An arginine on a strand, its positive charge set beside a patch of hydrophobic side chains, is the most distinctive residue of this site. It belongs to a peptidase S24/S26A/S26B/S26C domain-containing protein from a Halobacteriovoraceae bacterium, and our binder is a nanobody.

The target: MKITKEEFNKIKSNFKKPRQVKILTGSMDPFIKAGDRVTIRPFNSEDLKEFDTIVFWQDDKLICHFLYKKEVRSDSLVYHTKGLNSKELDSPVNEEQILGVVTAPTLPSWKKFLMRFIF

The starting nanobody: EVQLVESGGGLVQPGGSLRLSCAASGFPIVYFTMAWFRQAPGKEREFVAESSVTGIVKYGASVVGRFTMSRDDSKNTVYLQMNSLRAEDTAVYYCAARDVLLMTTEFQYWGQGTLVTVSS

A model of the two together, with the target as the first chain:
Amino acid sequence: MKITKEEFNKIKSNFKKPRQVKILTGSMDPFIKAGDRVTIRPFNSEDLKEFDTIVFWQDDKLICHFLYKKEVRSDSLVYHTKGLNSKELDSPVNEEQILGVVTAPTLPSWKKFLMRFIF
Amino acid sequence: EVQLVESGGGLVQPGGSLRLSCAASGFPIVYFTMAWFRQAPGKEREFVAESSVTGIVKYGASVVGRFTMSRDDSKNTVYLQMNSLRAEDTAVYYCAARDVLLMTTEFQYWGQGTLVTVSS
């Protein structure tokens, strides 16, 4: 099932309260399985931290991956994301593509700490 | 407490027009695909119209060209303008809502319906 850029932009501009998103892929298995519903919240750019789990739009799909780092490029921020089961980083993501931050389910802090070392 | 409430049904002669409204409460329709369905006595529920979040509407073959669906996100309401009504349009009309973030074709919320009777 696809979400067009126009549909996504309307959803994002009206996203004020936590909502559920159904995740269609297994790229975050066993943390988040295909068919799971995750809860996301709206965010400010200052709220995004390394190893947060975020939901973003790319190629007519919503993707739920880890935020690995933020990079300043020519006056803007670019976000680098990665799935739990991927060896490579995703294509860079602009803030306009990010819908929200996952608040449920959560990773334990010790697992987030360990991810800094297996990068 | 999510609620969809249809109104505007009634008795109308063939060739006449009616405008149905569906007011939503407990959720903002801006995130939802909104739809109209109808069910005539003894028949299965029939798809009438569906509006995407951006206002693109798809119609059932039996009503295309005669019915017009619209949405007003600021009033949390959808409408169905029914023109050139026929006896076979007699049915209970239901409003339905589907959350686009749940990535499903199933509608989660349904109204109680409003009766439309097209009769001489």
């Amino acid at each position: 099932m696809k979400i067009t850029k126009e549909e996504f932009n309307k959803i994002k501009s009206n996203f004020k309260k936590p909502r559920q998103v159904k995740i269609l892929t297994g790229s975050m298995d066993p943390f988040i399985k295909a068919g799971d519903r995750v809860t996301i919240r709206p965010f400010n750019s200052e709220d995004l931290k390394e190893f947060d789990t975020i939901v973003f739009w790319q190629d007519d799909k919503l993707i739920c991956h880890f935020l690995y780092k933020k990079e300043v490029r020519s006056d803007s921020l670019v976000y680098h994301t990665k799935g739990l089961n991927s060896k490579e980083l995703d294509s860079p993501v602009n803030e306009e593509q990010i819908l929200g931050v996952v608040t449920a389910p959560t990773l334990p802090s010790w697992k987030k700490f360990l991810m800094r070392f297996i990068f | 407490e999510v609620q969809l409430v249809e109104s505007g049904g009634g008795l109308v002669q063939p060739g006449g027009s009616l405008r149905l409204s569906c007011a939503a409460s407990g959720f903002p329709i801006v995130y939802f695909t909104m739809a109209w369905f109808r069910q005539a006595p003894g028949k299965e529920r029939e798809f009438v119209a569906e509006s995407s979040v951006t206002g693109i509407v798809k119609y059932g073959a039996s009503v295309v060209g005669r019915f017009t669906m619209s949405r007003d996100d600021s009033k949390n309401t959808v409408y169905l303008q029914m023109n050139s009504l026929r006896a076979e349009d007699t049915a209970v009309y239901y409003c339905a809502a589907r959350d686009v973030l749940l990535m499903t074709t199933e509608f989660q919320y349904w109204g109680q319906g409003t009766l439309v009777t097209v009769s001489s």

Numbering runs sequentially along each chain, with no antibody scheme. Every structure and every change in binding here comes from a computational model, and none is measured.

That arginine is the target's Arg19. The nanobody's CDR1 and CDR2 lie against a target helix running from Glu6 to Asn14, while CDR3 meets the strand from Arg19 to Lys22. Each mutant is built on the current lead and compared with it, beginning with the starting design.

The binder's Asp99 forms a salt bridge with the target's Arg19, and its Leu102 rests against the target's Gln20 and Arg37. What impact does D99G/L102I have on predicted binding strength? It falls sharply. The model cannot place this mutant with confidence. Losing the charge and loosening CDR3 with glycine are plausible causes, but the isoleucine may contribute too.

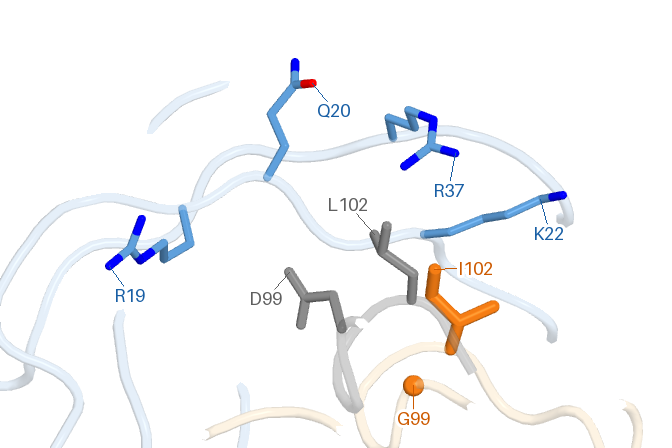
D99G/L102I near the target's Arg19, Gln20 and Arg37, with old side chains gray, new ones orange and target residues blue. In every panel, a dashed line is a polar contact in that particular model; the text counts only contacts that most of the models share.

The binder's Leu101 touches the target's Arg19, Val21 and Leu99, and makes a backbone-to-backbone hydrogen bond with its Lys22. Is L101V enhancing, neutral or detrimental for modelled affinity? Strongly detrimental. No reliable complex emerges. Valine is shorter and branches next to the backbone, so it may fit this hydrophobic spot poorly.

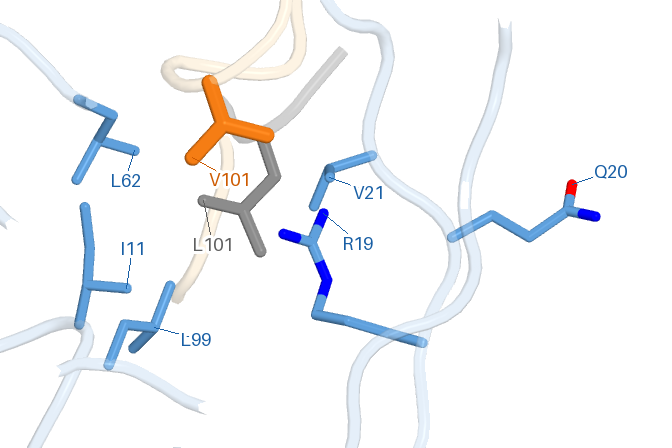
L101V among the target's Ile11, Arg19, Val21 and Leu99.

In the binder, Tyr31 lies against the target's Ile11, Asn14, Phe15 and Arg19, hydrogen bonding to the backbone from Asn14 to Lys16. Thr54 meets the target's Glu6 and Glu7, and Leu101 sits by its Val21. Does Y31Q/T54G/L101R help or harm predicted binding? It harms it badly. The pose becomes uncertain. Losing a ring and putting a positive charge near Arg19 could both be costly, though we cannot divide the blame.

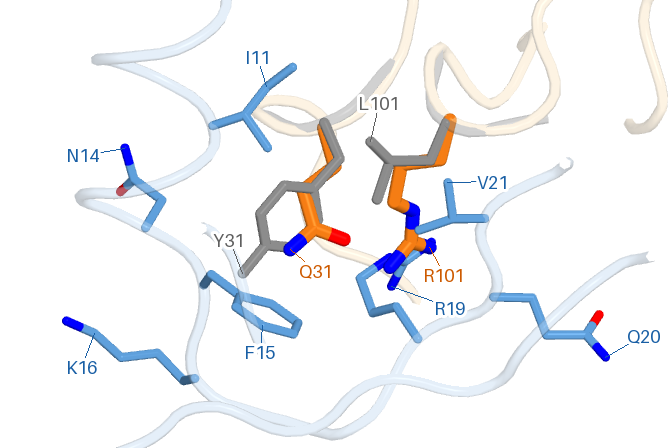
Y31Q and L101R laid onto the earlier pose, near the target's Ile11, Phe15, Arg19 and Val21.

The binder's Val53 touches the target's Glu7, and its backbone hydrogen bonds to the target's Lys10. Asp99 and Leu102 still face the strand. Does V53A/D99A/L102P do anything to computed binding? Yes, it weakens it greatly. Again there is no trustworthy pose. The alanines remove bulk and a charge, and proline may distort CDR3 right beside its backbone pairing with the target.

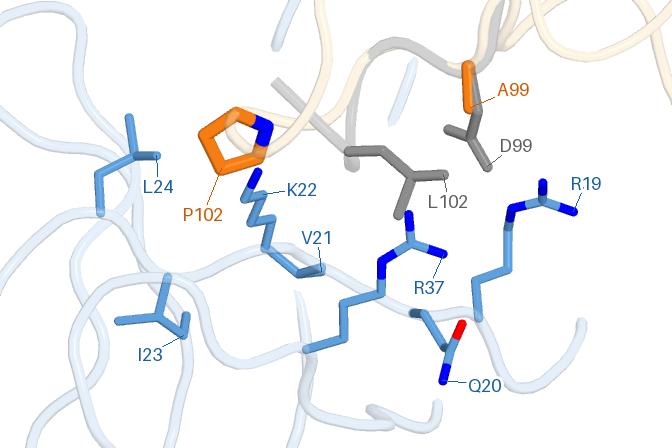
D99A and L102P laid onto the earlier pose, beside the target's Arg19, Gln20, Lys22 and Arg37.

Consider the binder's Tyr31 alone, with its ring contacts and its hydrogen bonds to the target's backbone. What affinity change is expected for Y31F? A large increase, and this mutant becomes the current lead. Phe31 keeps the contacts with the target's Ile11, Asn14, Phe15 and Arg19 but gives up the hydrogen bonds, while the binder's Leu101 loses touch with the target's Leu99. Burying a hydroxyl means stripping away its water, and here the bonds apparently do not repay that cost.

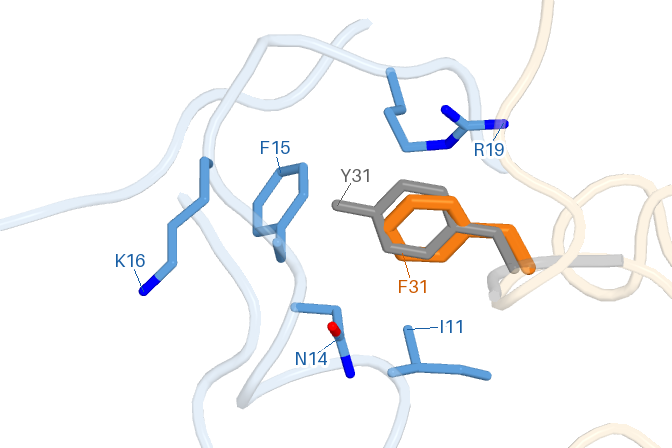
Y31F against the target's Ile11, Asn14, Phe15 and Arg19.

The binder's Phe32 only grazes the target's Arg19, Val53 lies on its Glu7, and Thr104 brushes its Met1. How does F32Y/V53I/T104L affect predicted binding strength? It increases, and all three mutations go into the current lead. Ile53 keeps the valine's contacts and also reaches the target's Ile11, while the binder's Leu102 gains the target's Val21. Tyr32 and Leu104 stay marginal. Extra hydrophobic contact is a reasonable explanation, though no mutation is tested separately here.

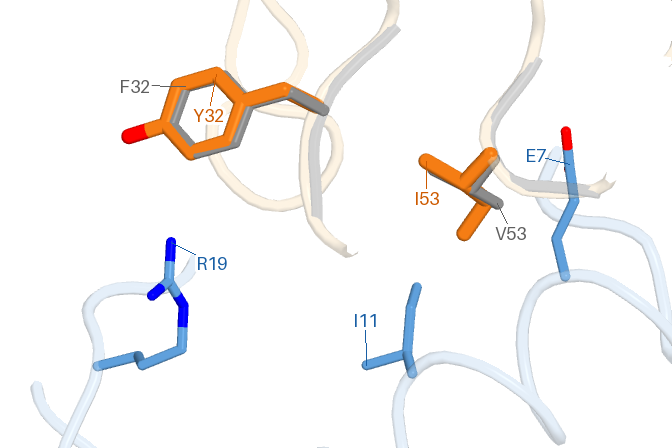
V53I and F32Y with the target's Glu7, Ile11 and Arg19.

The binder's Val30 rests on the target's Lys10 and Asn14, next to where Phe31 covers Ile11 and Phe15. Would you class V30T/F31Q as enhancing, neutral or detrimental in the model? Heavily detrimental. Thr30 keeps only Lys10. Gln31 hydrogen bonds to the target's Arg19 and Asn14 backbone but leaves Ile11 and Phe15. Although CDR3 gains some contacts, polar bonds seem a poor exchange for the ring.

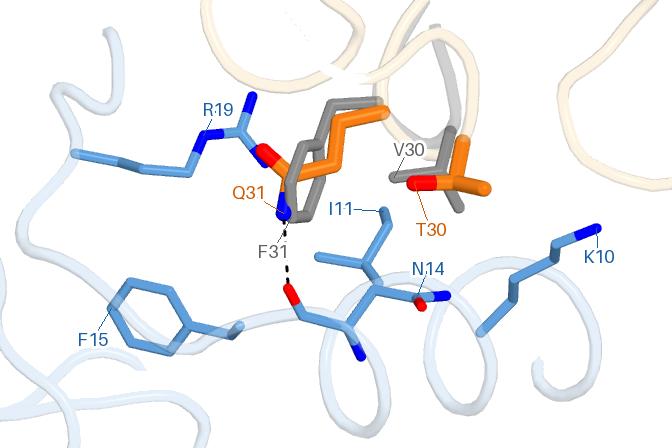
V30T/F31Q near the target's Lys10, Ile11, Asn14, Phe15 and Arg19.

The binder's Ser52 skims the target's Glu7, Asp99 pairs with its Arg19, and Leu101 now sits on its Ile11 and Val21. Is S52H/D99L/L101I predicted to help or harm? To harm, severely. The model finds no convincing arrangement. Leucine cannot replace the salt bridge, but a bulky histidine or the reshaped residue 101 could also be responsible.

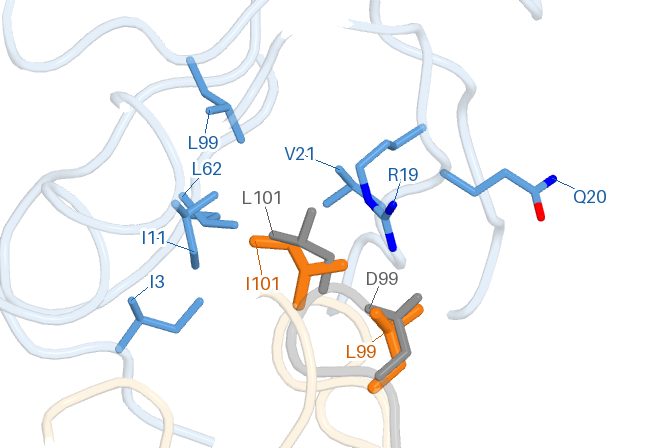
D99L and L101I laid onto the earlier pose, near the target's Ile11, Arg19 and Val21.

The binder's Tyr32 hardly reaches the target's Arg19, while Ile53 lies across its Glu7 and Ile11. Does Y32Q/I53D make any difference to modelled binding? Yes, it weakens it drastically. No dependable pose remains. Aspartate would put a negative charge beside Glu7 and remove hydrophobic cover from Ile11, and the lost ring may have supported the binder's own loops.

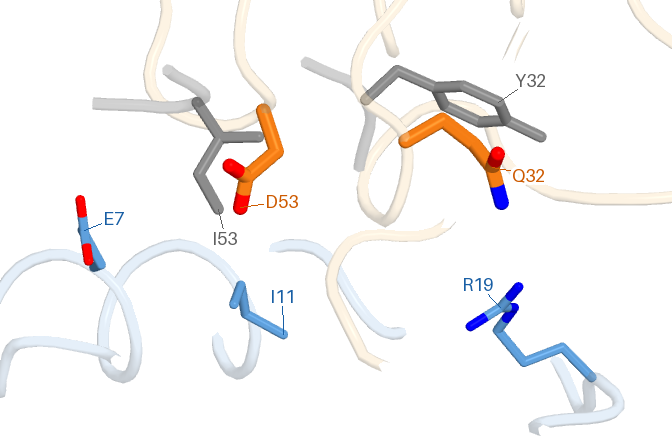
Y32Q/I53D with the target's Glu7, Ile11 and Arg19.

The binder's Pro28 makes glancing contact with the target's Arg19, the salt-bridge partner of Asp99. What should we expect of affinity with P28E/D99E? An increase, and both mutations join the current lead. Glu99 keeps the salt bridge and Glu28 adds its own, so acids from CDR1 and CDR3 now share the arginine. The added pairing may explain the gain, but so might the longer reach at 99.

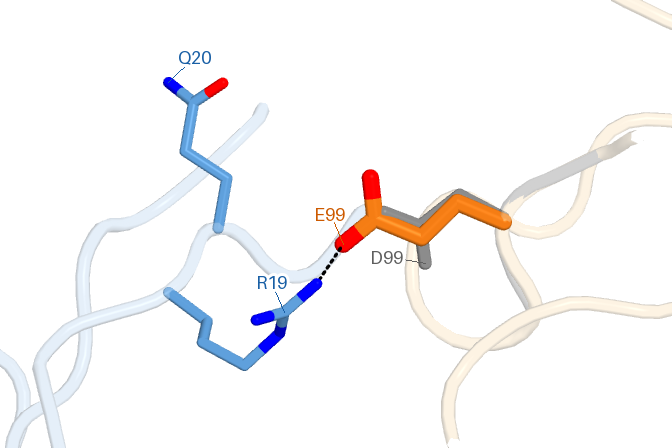
D99E beside the target's Arg19 and Gln20.

The binder's Phe31 covers the target's Ile11 and Phe15, Glu99 holds its Arg19, and Leu102 spans its Gln20, Val21 and Arg37. What does F31Y/E99D/L102R do to computed binding strength? It lowers it greatly. Asp99 keeps the salt bridge, but Tyr31 loses Phe15 while bonding to the Asn14 backbone, and the binder's Met103 loses the target's Ile3. Arg102 brings a like charge close to Arg37. That repulsion probably compounds the return of a hydroxyl already disfavored at 31.

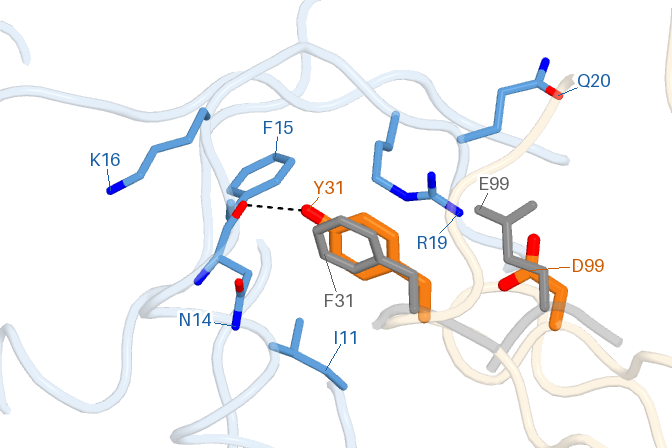
F31Y and E99D near the target's Ile11, Asn14, Phe15 and Arg19.

The binder's Leu104 has only faint contact with the target's Met1 and Arg37. Is the predicted effect of L104T enhancing, neutral or detrimental? Neutral, so the current lead keeps leucine. Thr104 still brushes Met1, and the binder's Leu102 loses the target's Val21 without evident cost. This suggests that the earlier gain from F32Y/V53I/T104L owes little to position 104.

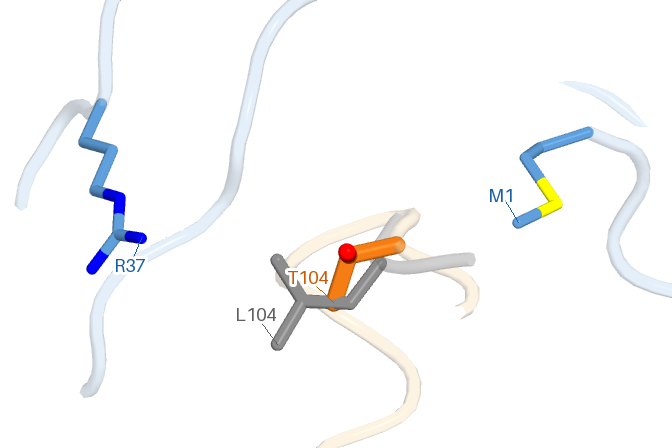
L104T near the target's Met1 and Arg37.

The binder's Met103 nestles among the target's Met1, Ile3, Lys22, Leu24 and Leu62. Does M103L help or harm binding in the model? Neither, really, and methionine stays. Leu103 gives up Lys22 and Leu62 but keeps Met1, Ile3 and Leu24. A somewhat shorter hydrophobic side chain seems to cover the part of this patch that matters.

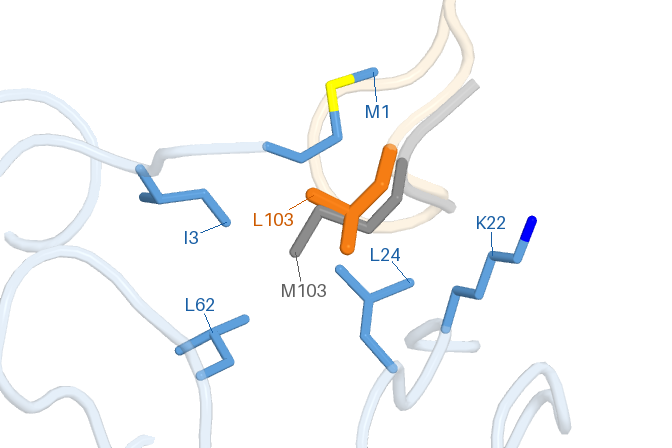
M103L among the target's Met1, Ile3, Lys22, Leu24 and Leu62.

The binder's Tyr32 sits at the fringe of the target's Arg19, and Leu102 lies over its Gln20, Val21 and Arg37. Does Y32F/L102R change predicted binding at all? Yes, it weakens it. Phe32 has no lasting contact with the target, and Arg102 again trades the leucine's contacts for a position close to Arg37. Repulsion is the likelier cause, although the missing hydroxyl at 32 may play a part.

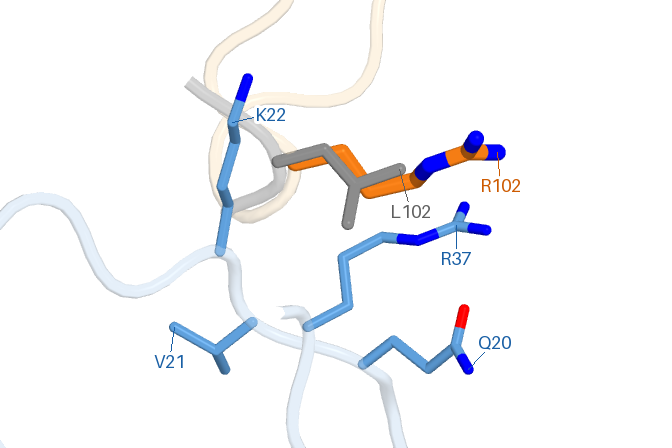
L102R facing the target's Gln20, Val21 and Arg37.

The binder's Leu102 borders the target's Arg37, Met103 fills the patch around its Ile3, and Glu106 makes no steady contact. What is the expected affinity change for L102D/M103S/E106Q? A decrease. Asp102 does form a salt bridge with Arg37, but leaves Gln20 and Val21. Ser103 retains only the target's Met1 and Leu24, and Gln106 stays clear. The new charge pair apparently cannot make up for the hydrophobic contact lost across both positions.

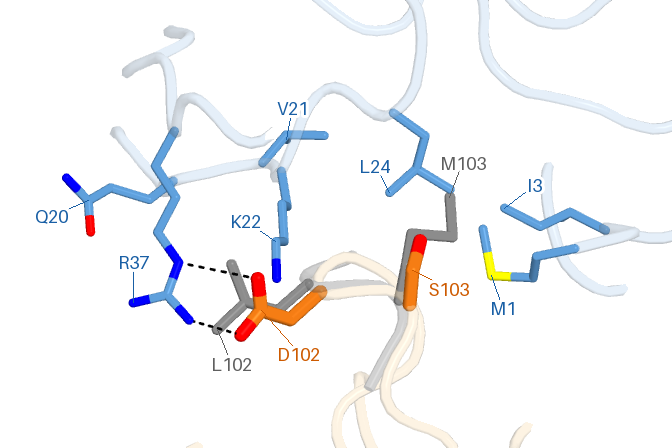
L102D and M103S near the target's Met1, Ile3, Val21, Leu24 and Arg37.

The binder's Glu99 pairs with the target's Arg19, Leu102 rests on its Gln20, Val21 and Arg37, and Leu104 is peripheral. What is the impact of E99S/L102I/L104I on modelled binding strength? It drops steeply. Ser99 loses hold of the target, Ile102 shifts to the target's Val21 and Lys22, and Ile104 just brushes its Met1. The broken salt bridge is a natural suspect, since every mutant without an acid at 99 fares badly, though each carries other mutations too.

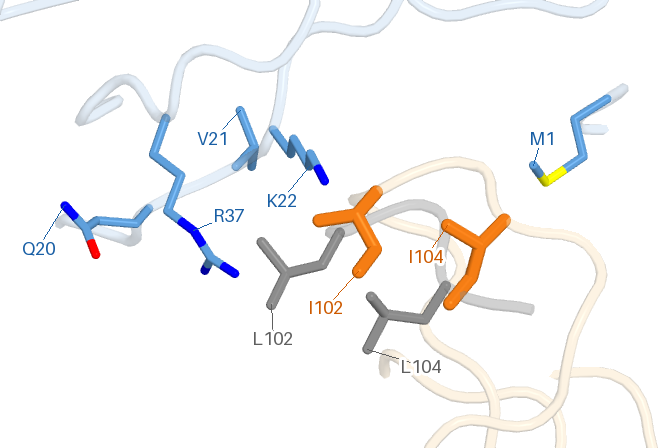
L102I and L104I near the target's Met1, Val21, Lys22 and Arg37.

The binder's Leu101 sits on the target's Ile11 and Val21, its backbone bonded to the target's Lys22. How would you classify L101I for predicted affinity: enhancing, neutral or detrimental? Detrimental. Ile101 keeps all of those and adds the target's Gln20 and Leu62, so the contacts do not explain the loss. Like valine, isoleucine branches next to the backbone, which may suit this spot less well than leucine's shape.

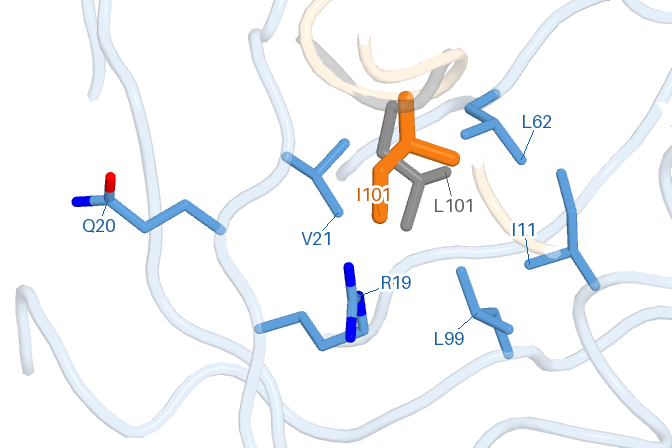
L101I among the target's Ile11, Gln20, Val21 and Leu62.

The best design overall carries P28E/Y31F/F32Y/V53I/D99E/T104L. It has a confidently modelled interface and is predicted to bind far better than the starting nanobody.

Its sequence: EVQLVESGGGLVQPGGSLRLSCAASGFEIVFYTMAWFRQAPGKEREFVAESSITGIVKYGASVVGRFTMSRDDSKNTVYLQMNSLRAEDTAVYYCAAREVLLMLTEFQYWGQGTLVTVSS

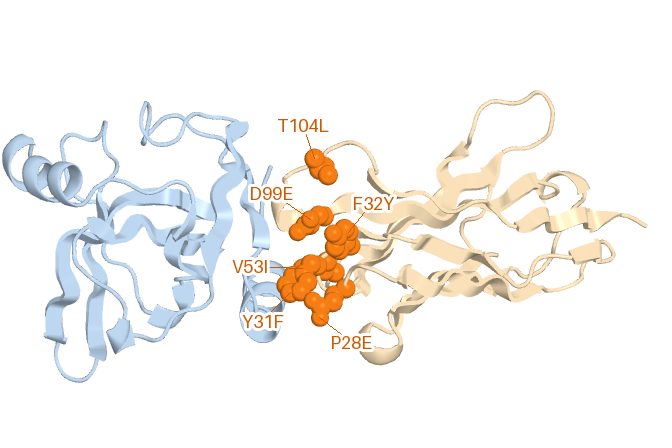
The whole final complex, target pale blue and binder pale orange, with side chains that differ from the start as orange spheres.

So what does this target want from a binder? The predictions most clearly favor phenylalanine at binder position 31, against the target's Ile11 and Phe15, and leucine at 101, on its Ile11 and Val21 with the backbone paired to Lys22. With less certainty, because these mutations come in groups, they favor acids at 28 and 99 around the target's Arg19, isoleucine at 53 and leucine at 102. Methionine and leucine serve about equally at 103, as do leucine and threonine at 104. The binder's Val30, Thr54 and Asp73, the last in a salt bridge with the target's Lys10, complete the contact with the helix, though none is tested alone.

The predictions disfavor polar groups at 31 and valine or isoleucine at 101. They also suggest avoiding an uncharged residue at 99, an acid at 53 beside the target's Glu7, and arginine at 102 beside its Arg37. In these models, a new hydrogen bond or salt bridge is a poor bargain when it comes at the price of hydrophobic fit.